User: What is the target here, and which sequences does the design work start from?
Target, preprotein translocase subunit SecB from Listeria (possibly one domain of it): MKLELIAMTVNELNMVRVGYDDTKIGSEYSDVEIVEIDLADEGEGYFELIFKTGAQIDDLLYYSASIQAKIVAHEIDNETFESEITENIDEAAMPLFAKASQLLTNLSAEVSPIPQIVLFSANYDDSQD
Starting binder, a 63-residue minibinder: RPLERLAAFLARNGLDLDEFDVYEYDEDDGVKIIAIKGDMKFIVKYDKDGDVVSVKFERLKEN

In silico complex, binder last:
């Protein structure tokens, strides 16, 4: 199947200095959820992904974001469409990772005197440690 | 100026602060600014020295 991103919407974006709000202290989280799957014309499908992430950077900042993508899929098999989305979810979410990285890195410069690099990437498990 | 920094951030993201309804609130530890346009809501907090300490955006999901 071939994917076409047709829209991307920021639902929530948050950057806070630690110590000025009730900030979370804990592990990073980054989740991609499939929130809609629809079949359309023959060989055509539609789905939506939400990327939700939150973490604390040292004792400096806490961030969170929720970004949603609308994706058209071409050359699909109706019987395997849903499983193919699941198997390729990280690749499909690459635009969400890139957008989140851009927004949060840029926003860190507004909330901190020293910009922080926030980077999300596709699942590269071949990274050896 | 706090509002100028918010305006610049919004402009880099294709948004115009002049189109927002802006509300300013004094708080014990600084100033809170709420900017609303349609389904977009920004909440920005400044400390007593005028430094930005929090930027939040949420999309209001009610039609």
């Amino acid at each position: 199947m071939k994917l076409e991103l047709i829209a991307m919407t920021v639902n929530e974006l948050n950057m806070v200095r630690v110590g000025y709000d009730d900030t979370k202290i804990g592990s990073e989280y980054s989740d991609v959820e499939i929130v809609e799957i629809d079949l359309a014309d023959e060989g055509e499908g539609y789905f939506e992904l939400i990327f939700k992430t939150g973490a604390q950077i040292d004792d400096l900042l806490y961030y969170s974001a929720s970004i949603q993508a609308k994706i058209v899929a071409h050359e699909i098999d109706n019987e395997t469409f849903e499983s193919e989305i699941t198997e390729n979810i990280d690749e499909a979410a690459m635009p969400l990772f890139a957008k989140a990285s851009q927004l949060l890195t840029n926003l860190s410069a507004e909330v901190s005197p020293i910009p922080q690099i926030v980077l999300f990437s596709a699942n590269y498990d071949d990274s050896q440690d | 100026r706090p509002l100028e920094r918010l305006a610049a951030f919004l402009a880099r993201n294709g948004l115009d602060l002049d189109e927002f309804d802006v509300y300013e609130y004094d708080e014990d530890d600084g100033v809170k600014i709420i900017a609303i346009k349609g389904d977009m809501k920004f909440i920005v907090k400044y400390d007593k020295d005028g430094d930005v300490v929090s930027v939040k955006f949420e999309r209001l999901k009610e039609n």

Reply: SecB is best known as a bacterial chaperone that helps deliver proteins for export. The site on it combines a strand, T9 to R17, with helical residues K24, L103, N106, L107, E110 and V111, plus Y20 and D21 in a loop. The binder lays its strand 4, V53 to R59, along the target strand, pairing backbone to backbone with R17, M15, L13 and N11. Its helix 1 brings R5, F9 and R12 to the target's helical face. Every structure and every binding result discussed here comes out of a model, none from an experiment, so whether any of these designs really binds is unknown.

User: Take S54E first. What does S54 do, and what happens when it changes?

Reply: In the starting template, S54 sits on strand 4 and rests against the target's V16. The substitution is predicted to be advantageous, so S54E is carried forward. E54 still rests against V16, while elsewhere the binder's K45 loses its salt bridge with the target's D21 and F57 moves off L13. These contacts don't explain the gain.

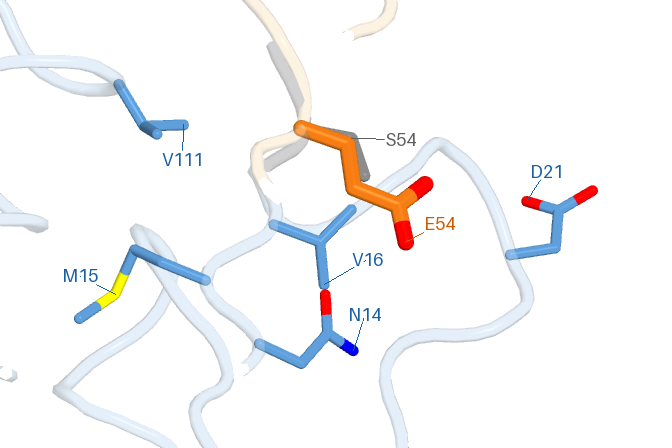
Close-up of S54E, with the old side chain in gray, the new one in orange and the target's N14, M15, V16, D21 and V111 in blue. The close-ups each come from a single predicted structure, whose polar contacts are dashed; only those that persist from model to model count as bonds in the text.

User: Now a triple variant on that template, F9I/R12V/F57S. What do those three residues hold?

Reply: On helix 1, F9 lies against the target's L107 and R12 forms a salt bridge with E110. On strand 4, F57 covers V10, N11 and E12 and pairs through its backbone with L13. The calculation strongly disfavors the variant, and the template stays as it was. The model no longer places the binder reliably, so there are no new contacts to read. Losing two aromatic side chains and a charge probably contributes, but the three substitutions can't be separated here.

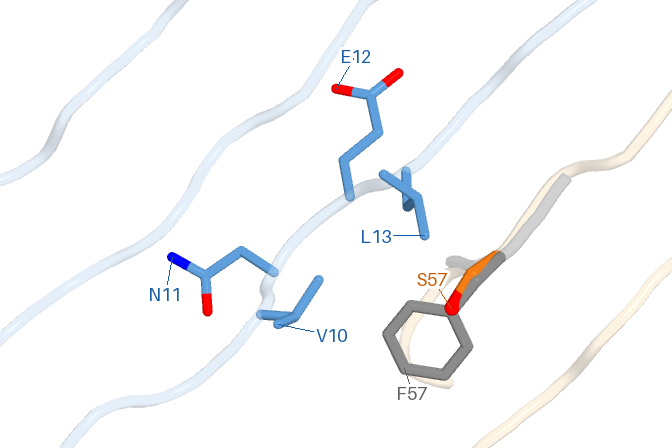
Close-up of F57S, from the variant F9I/R12V/F57S, with the target's V10, N11, E12 and L13.

User: What about K56N? K56 is also on strand 4, against the target's N14.

Reply: That one is predicted to be tolerated, with essentially no change in affinity, so K56 remains in the template. N56 makes a hydrogen bond to N14, and F57 regains contact with L13. One polar side chain seems able to stand in for another beside polar N14.

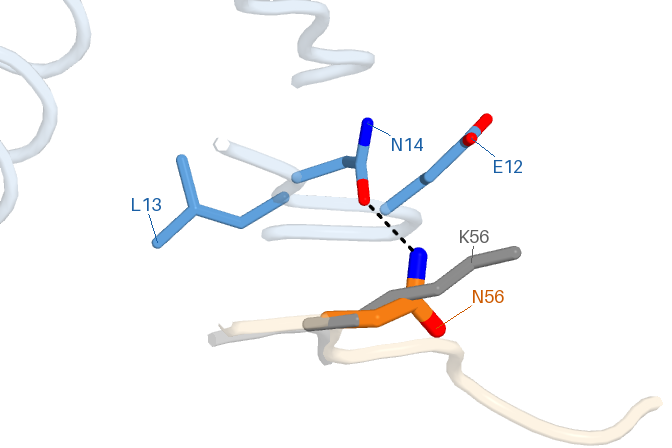
Close-up of K56N, with the target's E12, L13 and N14.

User: And V55I, one position back on the strand?

Reply: V55 pairs backbone to backbone with the target's M15, and its side chain lies against L107 and V111. With isoleucine there, the modelled interface improves, and V55I joins the template. I55 keeps all of those contacts and also reaches E110. The likely reason is simple: a slightly larger nonpolar side chain covers more of a mostly nonpolar patch.

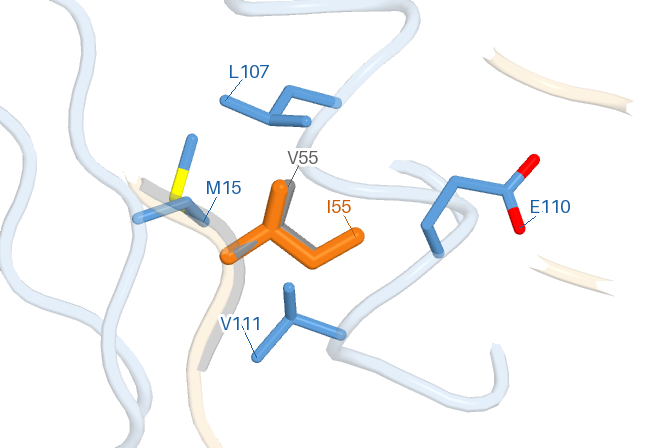
Close-up of V55I, with the target's M15, L107, E110 and V111.

User: F57 comes up again, this time alone, as F57R. Does a long, charged side chain work there?

Reply: F57 still covers V10, N11 and E12, with its backbone paired to L13. Predicted affinity decreases sharply for F57R, which is not kept. The backbone pairing survives, but R57 touches only V10, and the neighbouring R59 trades its hydrogen bond to V10's backbone for one to N11. Arginine probably can't replace the broad aromatic surface of phenylalanine.

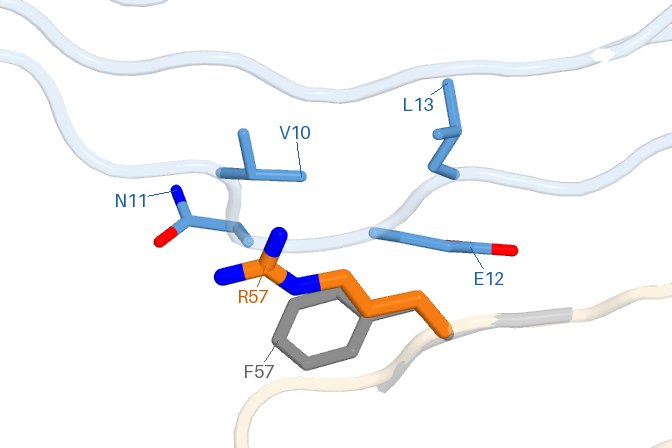
Close-up of F57R, with the target's V10, N11, E12 and L13.

User: Next is R5K/D29I/E54S, which puts serine back at position 54. What is at stake?

Reply: In the current template, R5's side chain has a hydrogen bond to the backbone of the target's E110 and a salt bridge with that residue. D29, in a loop, only grazes Y20. E54 lies against V16 and K24 and forms a salt bridge with K24. The modelled interface deteriorates, so the template is unchanged. K5 has no lasting contact and S54 keeps only V16, whereas I29 gains Y20 and D21. The lost charge pairs may outweigh that gain, though the variant doesn't show which substitution matters most.

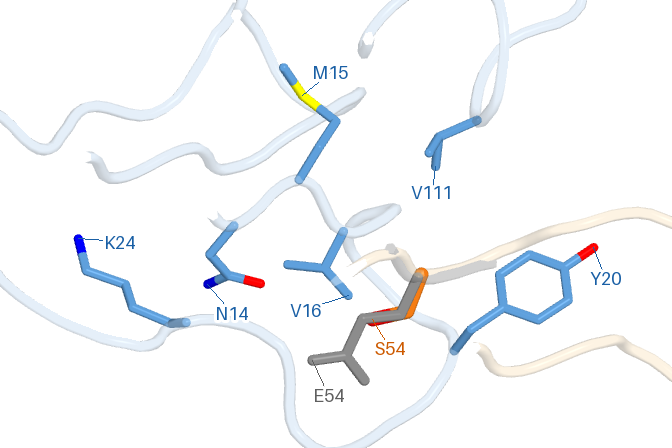
Close-up of E54S, from the variant R5K/D29I/E54S, with the target's N14, M15, V16, Y20, K24 and V111.

User: G50 is a loop residue with no lasting contact. Does G50I give it a role?

Reply: It gives it a contact, but the calculation sees no real difference, and G50 stays. I50 rests against the target's R17, F9 and R12 both reach N106, and D47 meets Y20. Meanwhile, E54 loses K24, including the salt bridge. The gains and losses may simply offset each other.

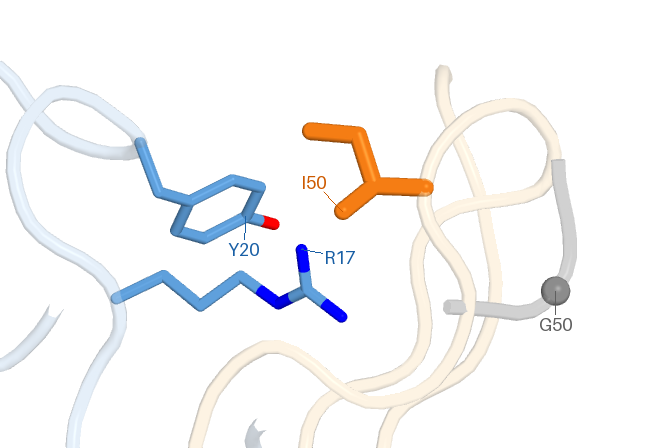
Close-up of G50I, with the old binder laid onto the new pose and the target's R17 and Y20.

User: V52E is in the same loop. What does V52 contribute?

Reply: Its backbone hydrogen-bonds to the target's R17, and its side chain lies against V111. The glutamate is predicted to be damaging, and V52 is retained. E52 hardly meets R17, and E54 again loses K24. A charged side chain is probably a poor substitute for a nonpolar one beside V111.

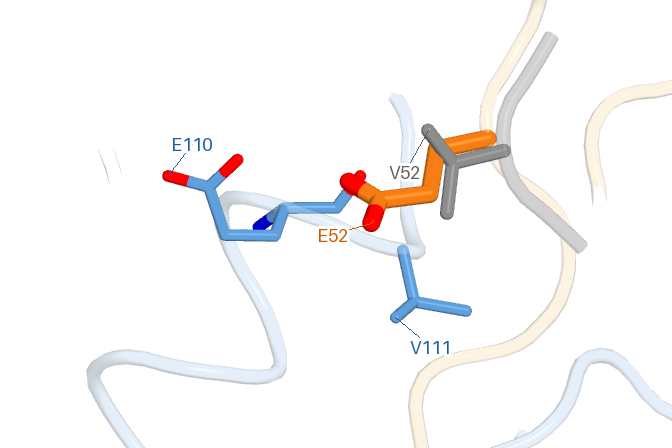
Close-up of V52E, with the target's E110 and V111.

User: Y23E looks different, since Y23 on strand 1 has no lasting contact with the target. Does it matter at all?

Reply: According to the calculation it does: the substitution is favored, and Y23E enters the template. E23 has no lasting contact either, and the only change at the interface is that F9 now reaches the target's N106. That is too little to explain the result, so the cause remains open.

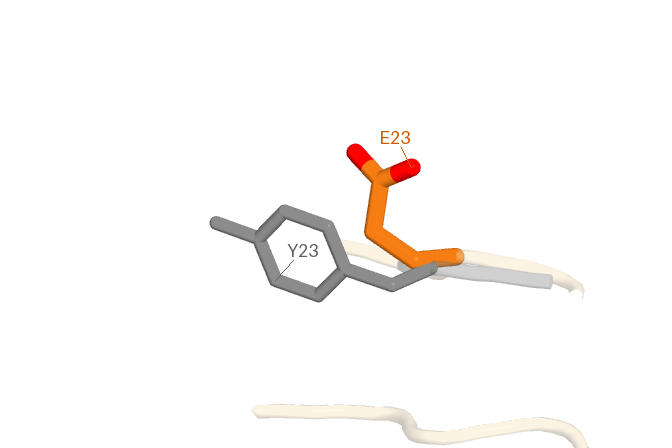
Close-up of Y23E, where no target residue is near enough to be drawn.

User: How does G50I/V53L fare on the new template?

Reply: G50 still has no lasting contact. V53, on strand 4, pairs backbone to backbone with the target's R17 and lies against R17 and Y20. Predicted affinity decreases, and neither substitution is kept. I50 now meets Y20, but L53 loses the backbone pairing and makes only glancing contacts. As G50I alone is neutral, suspicion falls on V53L or on the combination, perhaps through the lost pairing.

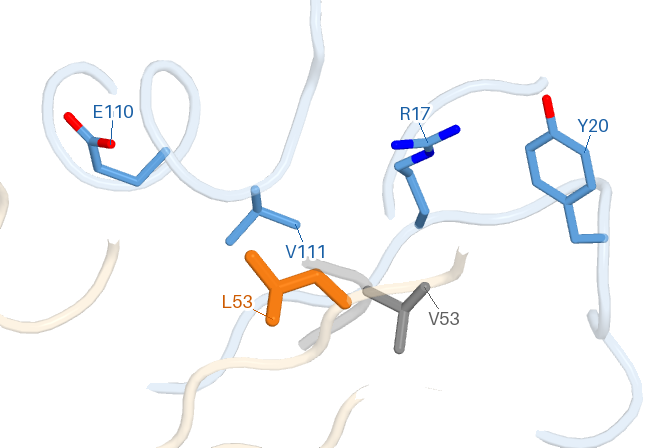
Close-up of V53L, from the variant G50I/V53L, with the target's R17, Y20, E110 and V111.

User: Position 53 returns in D29L/K45Y/V53F. What are the old residues doing?

Reply: D29 grazes the target's Y20. K45, on strand 3, lies against Y20 but sits close to K24, which is also positive. V53 has the R17 and Y20 contacts just described. The variant is predicted to be advantageous, and all three substitutions are carried forward. F53 preserves the backbone pairing and still covers R17 and Y20, Y45 lightly touches K24, L29 grazes Y20 and D21, and D47 gains a hydrogen bond to Y20. Removing the lysine-lysine repulsion may help, but the credit is shared among the three.

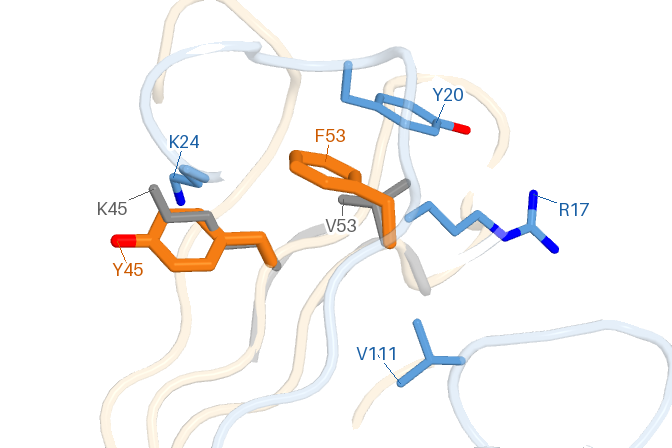
Close-up of V53F and K45Y, from the variant D29L/K45Y/V53F, with the target's R17, Y20, K24 and V111.

User: F9N/K56W changes the helix and the strand together. What does F9 hold now?

Reply: F9 lies against the target's L103, N106 and L107, while K56 lies against N14. The calculation strongly disfavors this pair, and the template stands. N9 only brushes E110, although W56 covers both E12 and N14. Putting a polar side chain where phenylalanine met two leucines is a plausible cause, but K56W is not tested separately.

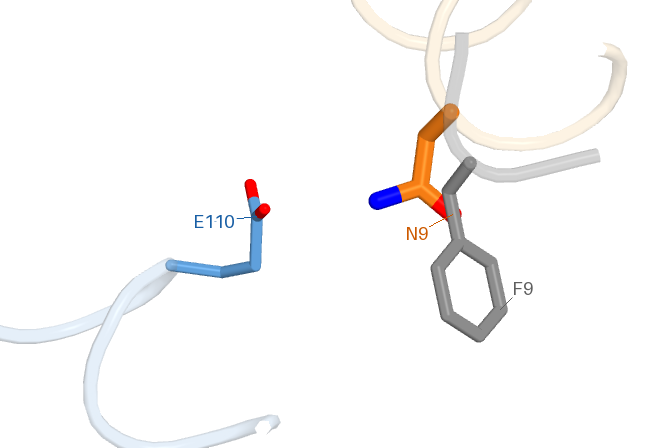
Close-up of F9N, from the variant F9N/K56W, with the old binder laid onto the new pose and the target's E110.

User: Would a nonpolar residue do better at position 9, as in F9V/E58A/R59K?

Reply: F9 has the same three contacts. E58 merely grazes N11, while R59 lies against T9 and N11, pairs with N11 through its backbone and uses its side chain to hydrogen-bond to V10's backbone. This variant is predicted to be severely damaging, and nothing is kept. V9 meets only E110, and K59 keeps T9 and the backbone pairing but loses the bond to V10. Valine's smaller size may leave the leucines uncovered, though the R59 change could matter as much.

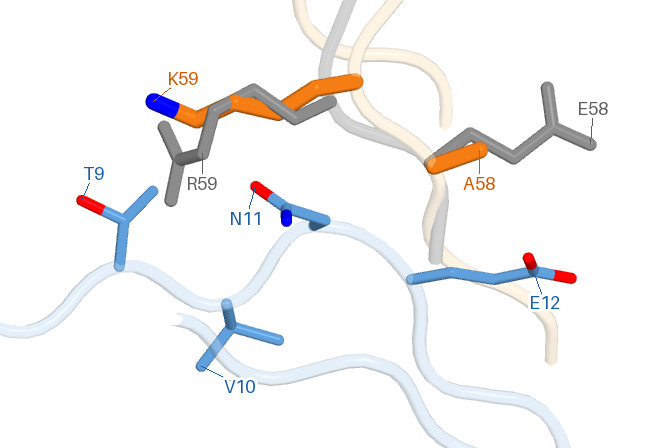
Close-up of R59K and E58A, from the variant F9V/E58A/R59K, with the target's T9, V10, N11 and E12.

User: What about L29F, where L29 only skims Y20 and D21?

Reply: Predicted affinity hardly moves, so L29 stays. F29 has no lasting contact, while V52 returns to the target's V111. With so little contact before or after, a neutral result is unsurprising.

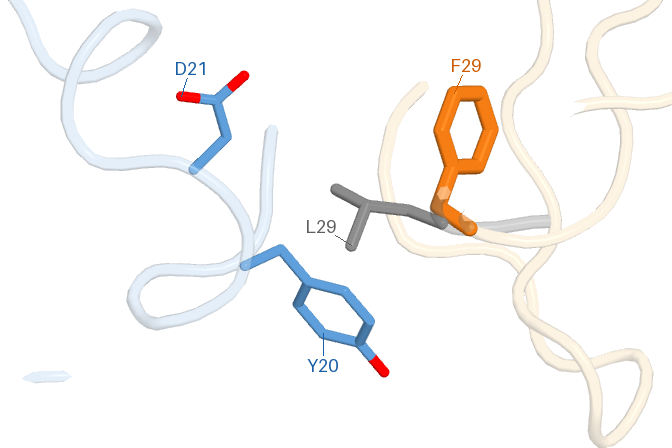
Close-up of L29F, with the target's Y20 and D21.

User: And R5Y? R5 lies against the target's E110 and forms a salt bridge with it.

Reply: The modelled interface deteriorates, and R5 is retained. Y5 scarcely meets E110, and both F9 and R12 lose N106, even though Y45 gains a hydrogen bond to K24. The weakened contact with E110 is one likely reason.

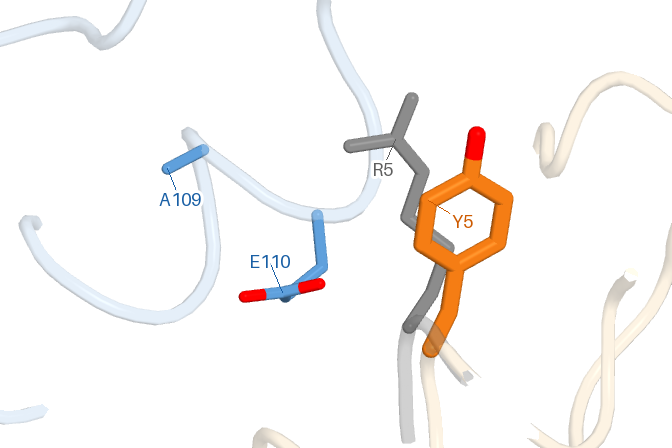
Close-up of R5Y, with the target's A109 and E110.

User: R59Y tests the end of the strand by itself. Can tyrosine take over from R59?

Reply: R59 still has its contacts with T9 and N11, the side-chain bond to V10's backbone and the backbone pairing with N11. Tyrosine is disfavored by the calculation, and R59 remains. Y59 keeps only T9, and E54 and F57 lose contacts with N14 and N11 respectively. Tyrosine probably can't replace arginine's polar contacts here.

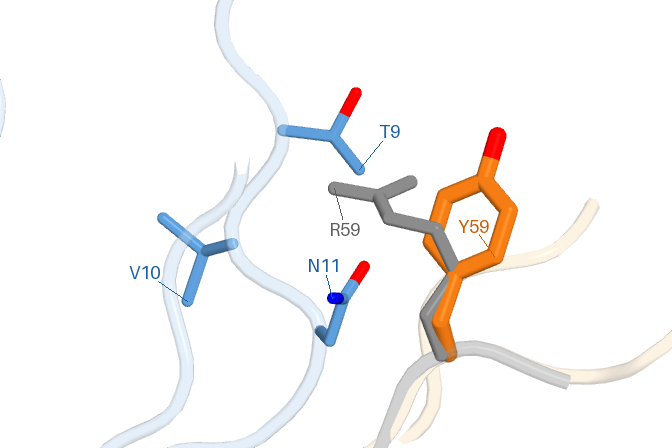
Close-up of R59Y, with the target's T9, V10 and N11.

User: Now R5E/A8N. That puts a negative charge at position 5, facing E110. What does A8 do?

Reply: A8 only grazes E110, while R5 has the contact and salt bridge already described. The pair is favored, and both substitutions enter the template. E5 still lies against E110 despite the like charge, and N8 both touches it and hydrogen-bonds to it. R12 also gains a hydrogen bond to N106, and Y45 one to K24. The new polar contact from N8 may compensate for the lost salt bridge, but the two substitutions are not separated.

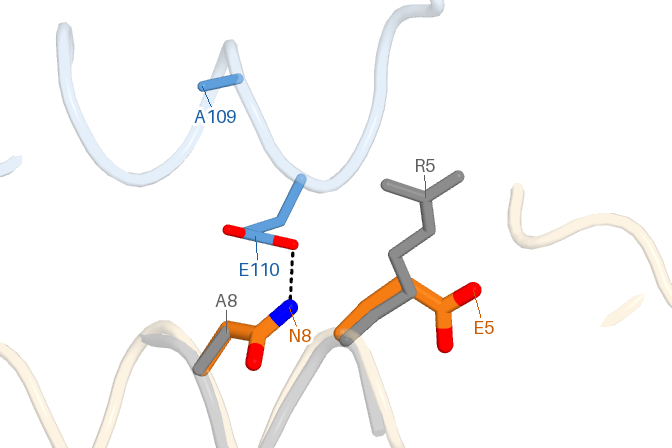
Close-up of R5E and A8N, with the target's A109 and E110.

User: Which design comes out best overall?

Reply: It is this last template, which carries R5E, A8N, Y23E, D29L, K45Y, V53F, S54E and V55I. Its predicted affinity is far better than the starting design's.
Best design: RPLEELANFLARNGLDLDEFDVEEYDEDLGVKIIAIKGDMKFIVYYDKDGDVFEIKFERLKEN

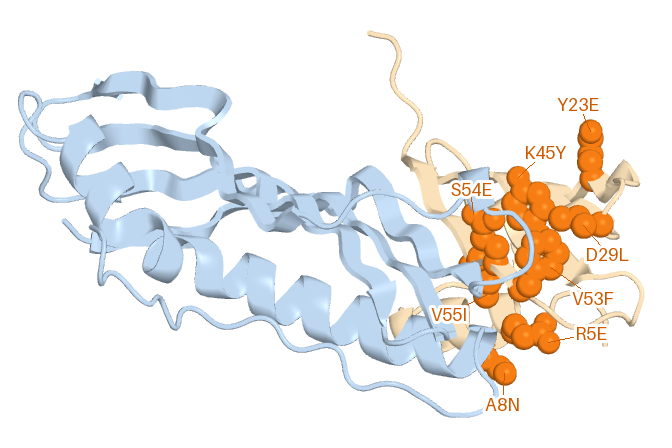
The whole complex, with the target in pale blue, the binder in pale orange and the side chains that differ from the start shown as orange spheres.

User: So what does this target want from a binder?

Reply: The predictions favor a strand paired along N11 to R17, with a helix covering L103, N106, L107 and E110. F57 is the clearest anchor: arginine there is badly damaging on its own, so keep a broad aromatic side chain over V10, N11 and E12. F9 appears to need similar bulk against the leucines, though each of its replacements is tested alongside others. R59 should stay arginine, since tyrosine alone is damaging.

Position 55 suits a branched nonpolar side chain, with isoleucine favored over valine. Position 52 should avoid glutamate. At 53, phenylalanine appears in a favored variant and leucine in a disfavored one, so keeping the backbone pairing with R17 seems wise. Glutamate at 54 is favored, and it can pair with K24; near that same lysine, a tyrosine at 45 looks safer than another lysine, with the credit shared.

Around E110, holding contact seems to matter more than charge at position 5, and asparagine at 8 may help. Positions 29, 50 and 56 look more forgiving, at least for L29F, G50I and K56N. Y23E is a reminder that a favored substitution can lie away from the interface, for reasons the contacts don't show.